User: What surface does this nanobody cover on its target, the PRC barrel domain of ribosome maturation factor RimM from Hahella chejuensis?

Target: EGEYYWRQLEGLTVFTSEGVNIGRVSHLIETGANDVLVVIGSAESIDKRERLIPYLPGQFIENIDLDKNLMVVDWDPDF

Starting binder: EVQLVESGGGVVQPGGSLRLSCAASGFTFSDNSMPWYRQAAGIERELIARISTFNNTKYVDSVKGRFTISRDNSENTMYLQMNSLRAEDTGLYYCAKIDYHPRGREGYPIWGQGTLVTVSS

A model of the two together, with the target as the first chain:
């Protein structure tokens, strides 16, 4: 379906929808409202910033491609 | 080989409507978020709408409420229904497929040829 185990999301390269590499998924954090992706910088990313992106498929998460080991998010890389 | 063919552009009066199509081949269409861009004279191409693999849509403010993006994965085709057209909507309209490499610094857009929309009285 559209659901993924957390283990499947760990290690995915994260691009913004405009094609900017912002790092890799390190892990997820459970909150009371929604899960949060912790995205950390990599050798290929634009910087080494840690970013907290709400795991809300269909809002911030545009595409998950496990075969290519990547995820596409609608996120401002400066936020 | 990735190919994108836009169609449906034309000349229309202000307040009119057009429906654009983007026929795609050479990749798994249903696995890709798909954008529409436009380019007015003297301006860089700008993203105006996109549709996710989950069929969620996003629009820039200038077209929100007037344009509707949709997709038909069985036809490998994306659409842009443009209503209440204004003179500022004049431009070349493009679809794109962003090619992402997990070890790459940036994704690379693969563009179609574009379809011209002219809004004039």
């Amino acid at each position: 379906e559209g659901e993924y185990y957390w283990r499947q999301l760990e290690g995915l390269t994260v691009f913004t929808s405009e094609g900017v590499n912002i790092g890799r998924v390190s892990h997820l954090i459970e909150t009371g409202a929604n899960d949060v992706l912790v995205v950390i910088g990599s050798a290929e990313s634009i910087d080494k910033r840690e970013r907290l992106i709400p795991y809300l498929p269909g809002q911030f998460i545009e595409n998950i491609d496990l075969d290519k080991n990547l995820m596409v998010v609608d996120w401002d890389p400066d936020f | 080989e990735v190919q994108l063919v836009e169609s449906g552009g034309g000349v229309v009066q202000p307040g009119g409507s057009l429906r654009l199509s983007c026929a795609a081949s050479g990749f798994t269409f249903s696995d890709n978020s798909m954008p529409w861009y436009r380019q007015a004279a003297g301006i860089e191409r700008e993203l105006i709408a996109r549709i996710s693999t989950f069929n969620n849509t996003k629009y820039v403010d200038s077209v929100k409420g007037r344009f509707t993006i949709s997709r038909d994965n069985s036809e490998n085709t994306m659409y842009l229904q443009m209503n209440s057209l204004r003179a500022e909507d004049t431009g070349l309209y493009y679809c794109a497929k962003i090619d992402y490499h997990p070890r790459g610094r940036e994704g690379y857009p693969i563009w179609g040829q574009g379809t011209l929309v002219t809004v004039s009285s």

Reply: It covers a hydrophobic patch on the target's strands, formed by F15, L70 and V72, along with the loop from S17 to N21 and the acidic pair E62 and D74. Numbering is sequential along each chain, with no antibody scheme. Every structure and binding effect described here is computed, not measured.

User: What do S33Y, T53R and H101D do together?

Reply: This design scores far above the start and becomes the parent, the running best on which substitutions are made. In CDR1, Y33 packs against target S17 and E18. In CDR2, R53 keeps a hydrogen bond to the backbone of target E62, while CDR3 position 101 only grazes target F15 either way. The added aromatic packing plausibly helps, but this comparison cannot divide the credit.

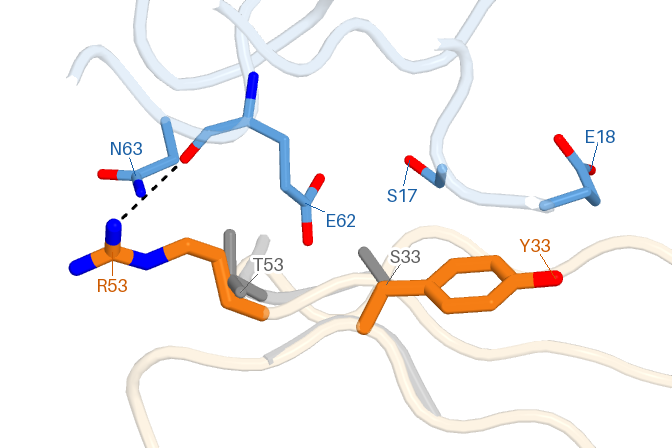
S33Y and T53R near target S17, E18, E62 and N63, with old side chains gray, new ones orange and target residues blue. Each close-up shows one of several predicted models, with close polar atoms joined by dashes; a bond that most other predictions lack is treated as absent in the text.

User: How about Y100H with G104S?

Reply: It ranks far lower than the parent. Binder Y100 lies against target F15, S17, G19, L70 and V72, whereas the smaller, more polar histidine holds no steady contact. Position 104 loses its backbone hydrogen bond to target N21, and the binder shifts. Either substitution could contribute.

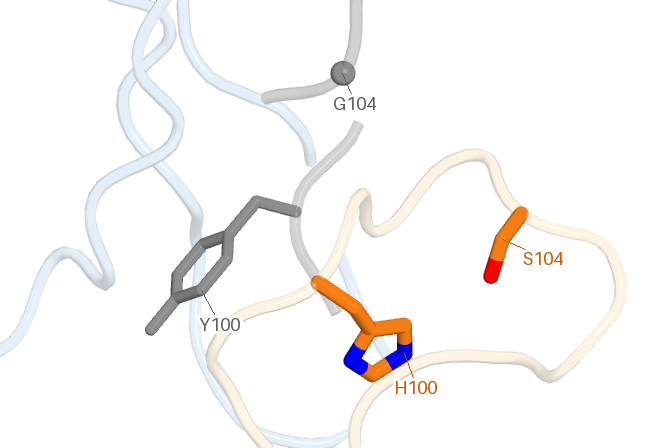
Y100H and G104S, with the old binder laid onto the new pose.

User: And S52D, R53K and Y100R?

Reply: They come out far behind in the prediction. No reliable binding arrangement emerges, so explanations are tentative: D52 would put an acid near target E62 and D74, and R100 a charge on the hydrophobic patch.

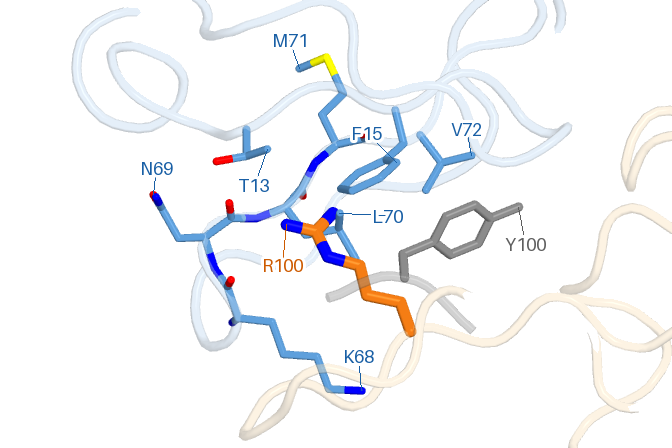
Y100R laid onto the parent's pose, near target F15, L70 and V72.

User: What about R53T with E106D?

Reply: That ranks higher and becomes the parent. The restored threonine keeps arginine's contacts with target E62 and adds a hydrogen bond to its side chain, a natural role for a hydroxyl. Binder F54 gains packing against target F60, and binder K58 a salt bridge to target D74. D106 stays peripheral, though its share is not isolated.

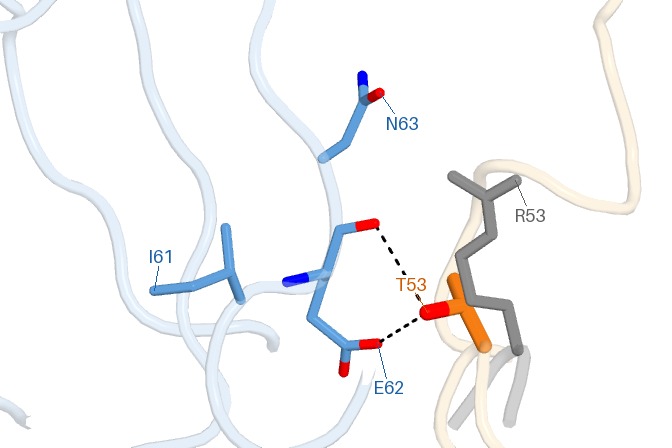
R53T beside target I61, E62 and N63.

User: What does G104Y do?

Reply: It scores above the parent and is carried forward. The backbone hydrogen bond to target N21 persists, and binder R105 now rests against target I46. The ring gains no contact itself, so it may act by shaping CDR3.

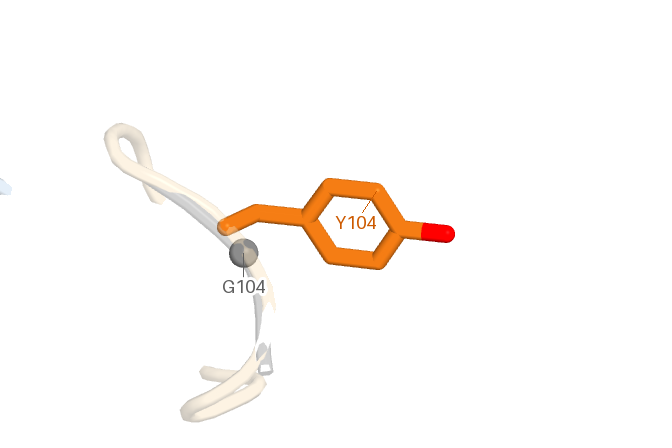
G104Y, with no target residue close enough to draw.

User: And D31N?

Reply: The ranking is about level, so the parent stays. Both side chains sit against target N63, suggesting that the charge matters little. Binder F54 loses contact with target I61 at no evident cost.

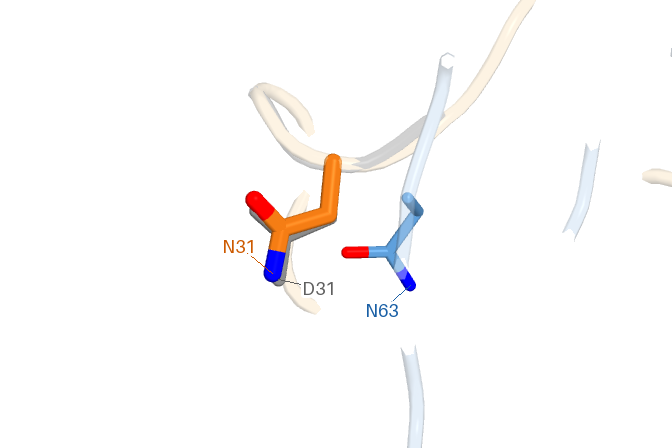
D31N beside target N63.

User: How does I98S fare?

Reply: It scores far below the parent, with no dependable placement on the target. Binder I98 only brushes target S17, E18 and G19, so direct contacts do not explain this. Its hydrophobic bulk may support CDR3.

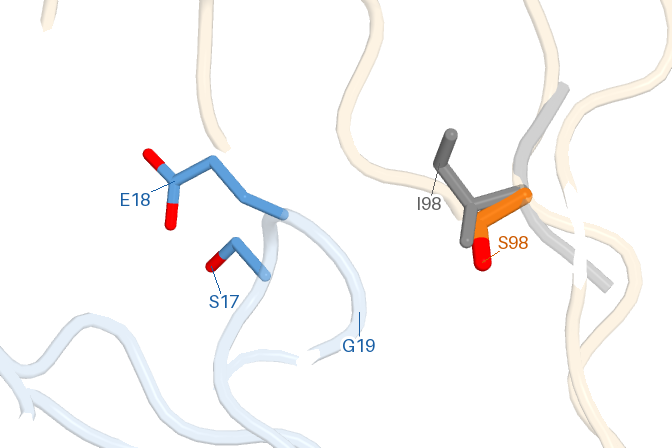
I98S laid onto the parent's pose, near target S17, E18 and G19.

User: What happens with Y33S?

Reply: This reversion ranks lower. Serine is too short to reproduce the ring's packing against target S17 and E18, and binder F54 loses target F60. Here the tyrosine's contribution is isolated.

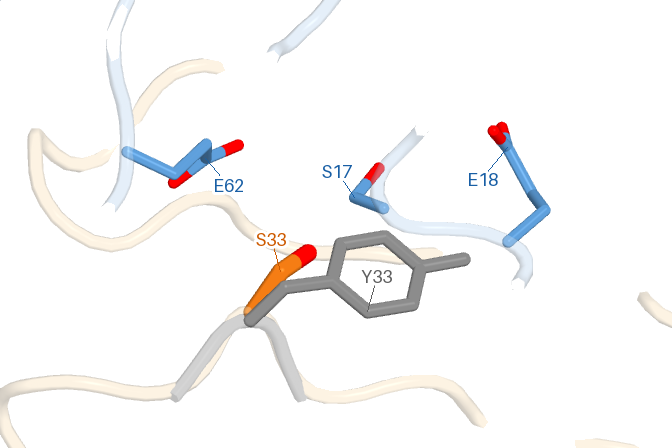
Y33S near target S17, E18 and E62.

User: What about D31H with R105Y?

Reply: The pair comes out far behind. H31 still meets target N63, and Y105 keeps the backbone hydrogen bond with target N21. However, position 105 loses target I46 and binder Y100 loses target L70. The lost hydrophobic packing may matter, but neither substitution can be singled out.

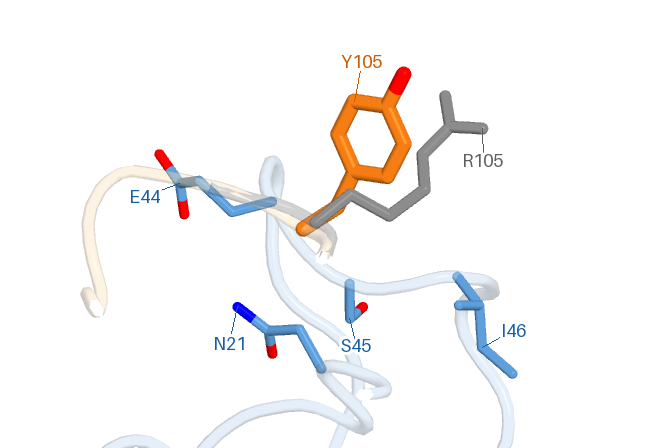
R105Y near target N21, E44, S45 and I46.

User: And R105K alone?

Reply: It scores below the parent. Lysine preserves the charge and the backbone bond with target N21 but not the packing against target I46. Arginine's reach and flat end group seem to offer more than charge alone.

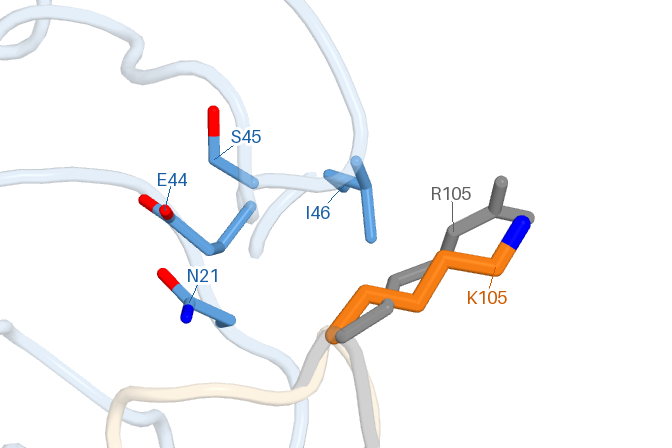
R105K near target N21 and I46.

User: What does Y100S do?

Reply: The design ranks far lower and has no convincing docked position. Serine retains a hydroxyl, but presumably cannot replace the ring's coverage of target F15, L70 and V72 or reach the backbone of target S17, to which tyrosine hydrogen-bonds.

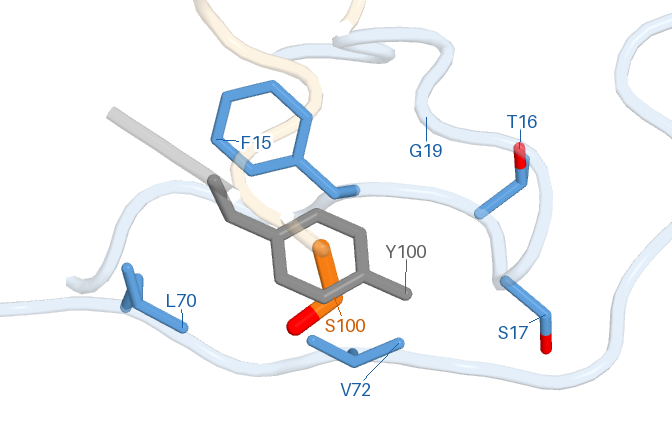
Y100S laid onto the parent's pose, near target F15, S17, L70 and V72.

User: How about S52H with D106Y?

Reply: It roughly ties with the parent, which is kept. Both old residues make only glancing contact. H52 now hydrogen-bonds to target E62 and lies against D74, while Y106 reaches target I46. Binder F54 loses target F60, possibly offsetting these gains. New contacts need not improve predicted binding.

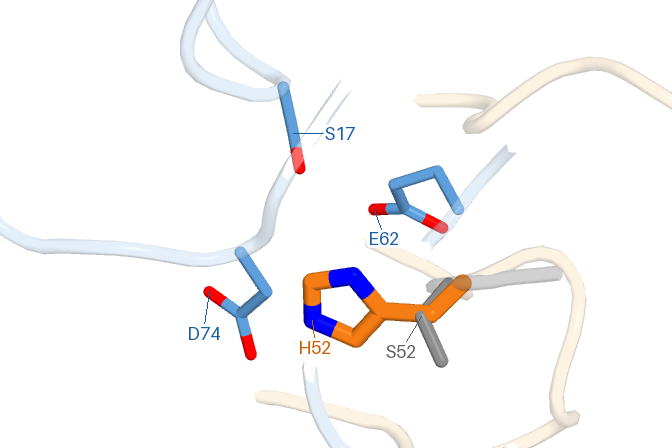
S52H near target S17, E62 and D74.

User: And I98T?

Reply: It falls far behind in the prediction. Threonine is branched like isoleucine, but smaller and polar. Although position 98 still hardly meets the target, binder T53 loses hydrogen bonds to target E62 and binder F54 loses target F60. As with serine, this suggests an indirect structural role for isoleucine.

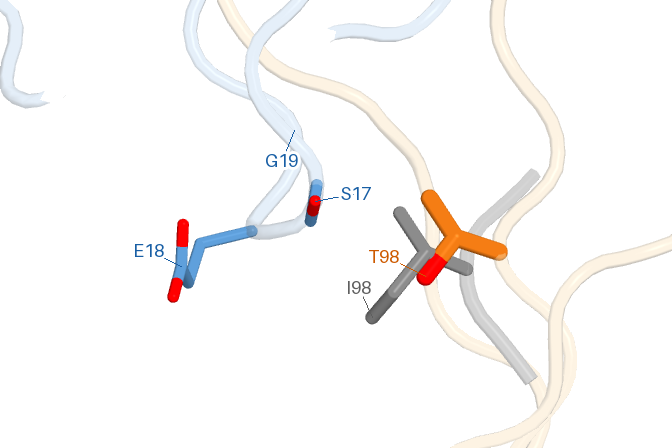
I98T near target S17, E18 and G19.

User: Where does Y100N rank?

Reply: Far lower than the parent. Of tyrosine's target contacts, asparagine keeps only F15, and binder Y33 and F54 lose some packing too. A new salt bridge from binder D99 to target K68 apparently cannot compensate for uncovering the hydrophobic patch.

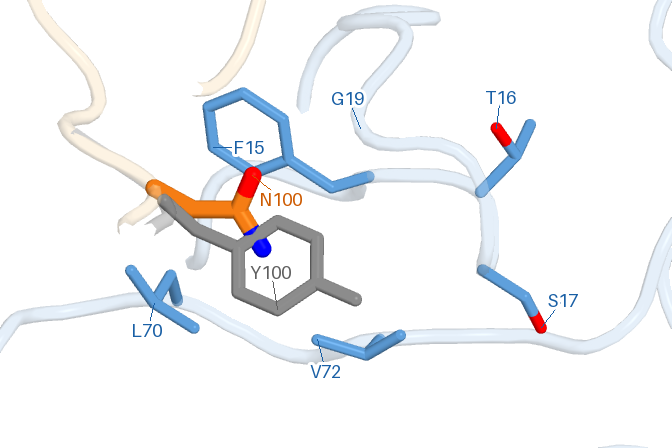
Y100N near target F15, S17, L70 and V72.

User: What about R50L?

Reply: It comes out behind. Binder R50 forms salt bridges with target E18, E62 and D74, which leucine cannot do. The binder docks differently, with L50 against target P54, W75 and F79, so the positive charge probably helps set its orientation.

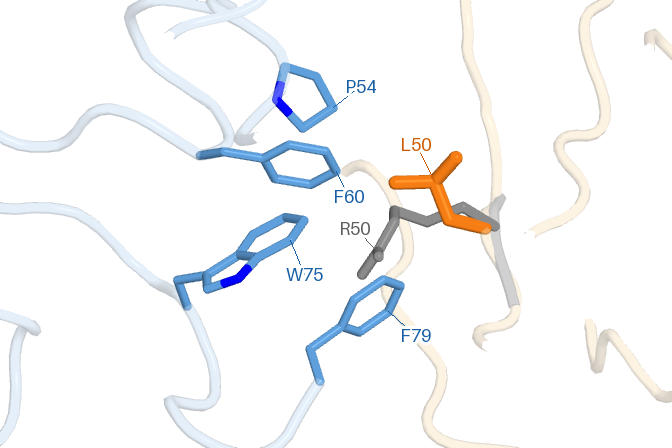
R50L near target P54, F60, W75 and F79, with the old binder laid onto the new pose.

User: And T53K with R105L?

Reply: Together they score far below the parent. L105 keeps the backbone bond with target N21 and lies against S45 and I46. K53 retains only a hydrogen bond to the backbone of target E62, and binder D31 and F54 lose contacts. The losses cluster around position 53, but leucine may also carry a cost.

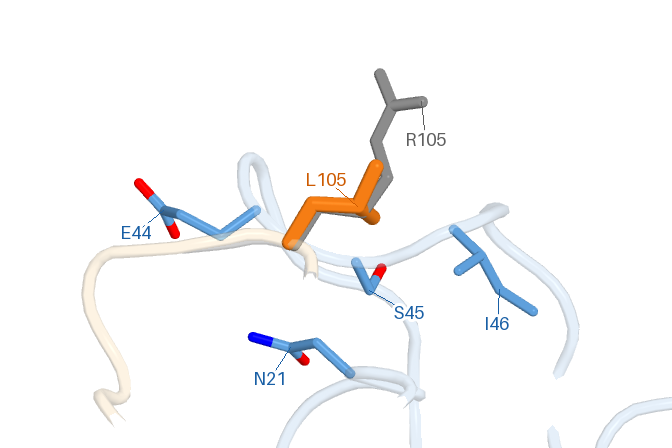
R105L near target N21, S45 and I46.

User: How does G107D fare?

Reply: It ranks far lower, and its placement is uncertain. Binder G107 pairs with target G19 through a backbone hydrogen bond. Such a close approach probably leaves little room for a side chain, particularly an acidic one near target E18.

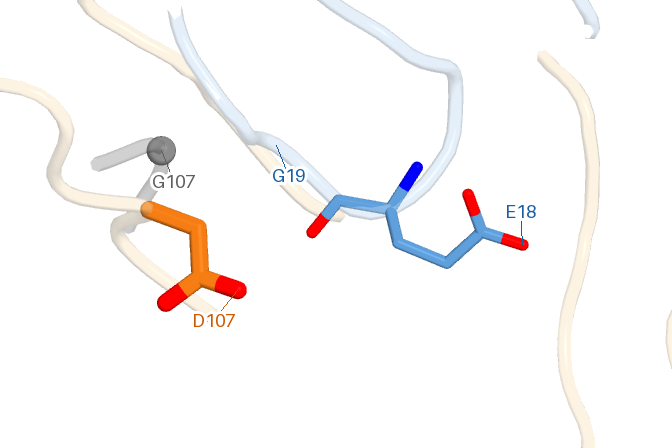
G107D laid onto the parent's pose, beside target E18 and G19.

User: What about Y100A with D101T?

Reply: This design comes out far behind, with no trustworthy model of the complex. Binder D101 only skims target F15, so removing the Y100 ring is the likelier cause, judging from the single substitutions there.

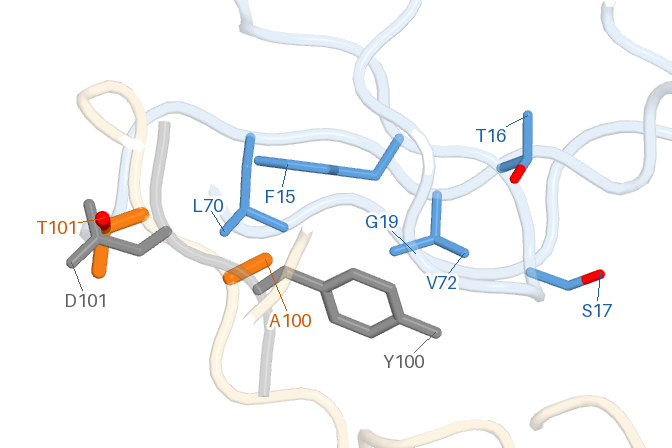
Y100A and D101T near target F15, L70 and V72.

User: And Y33S, P102N and Y104G?

Reply: They score far below the parent. S33 gives up the packing against target S17 and E18, and N102 trades proline's contacts with target T13 and L70 for K68. G104 keeps its backbone bond to target N21, but binder R105 loses its own. Both tyrosines are favored in single comparisons, so proline's share is unclear.

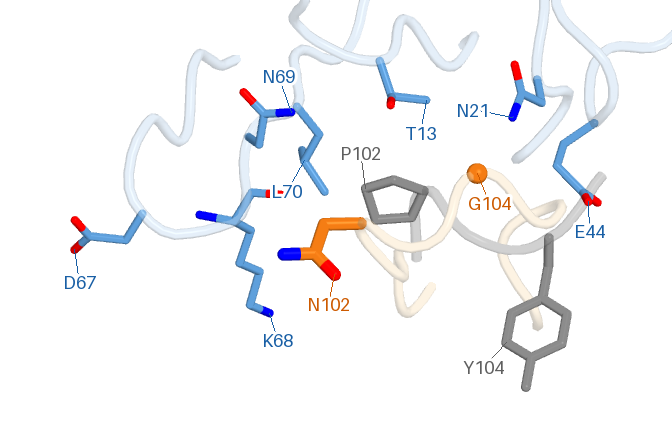
P102N and Y104G near target T13, N21, K68 and L70.

User: Which design ranks highest overall?

Reply: The one carrying S33Y, H101D, G104Y and E106D, with threonine back at 53. It scores far above the start, and its interface is predicted with confidence.

Final binder: EVQLVESGGGVVQPGGSLRLSCAASGFTFSDNYMPWYRQAAGIERELIARISTFNNTKYVDSVKGRFTISRDNSENTMYLQMNSLRAEDTGLYYCAKIDYDPRYRDGYPIWGQGTLVTVSS

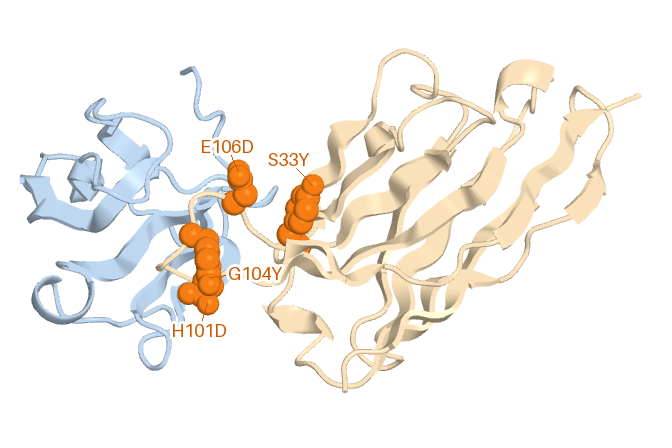
The final complex, with the target pale blue, the binder pale orange and side chains that differ from the start as orange spheres.

User: What does this target want from a binder?

Reply: The predictions favor tyrosine at binder position 100, covering target F15, L70 and V72 and hydrogen-bonding to the S17 backbone. On the acidic side, they favor arginine at 50 for salt bridges and a small hydroxyl-bearing threonine at 53 beside target E62. Tyrosine suits 33, against target S17 and E18, and also 104, while arginine suits 105, against target I46. Binder F54 packs broadly around target F60, though no substitution tests it.

They also favor keeping hydrophobic I98, despite its slight contact, and G107, which with positions 104 and 105 makes backbone bonds to target G19 and N21. The changes to avoid are replacing Y100, shrinking Y33, removing the charge at 50, putting a small polar residue at 98, swapping R105 for lysine and placing an acid at 107.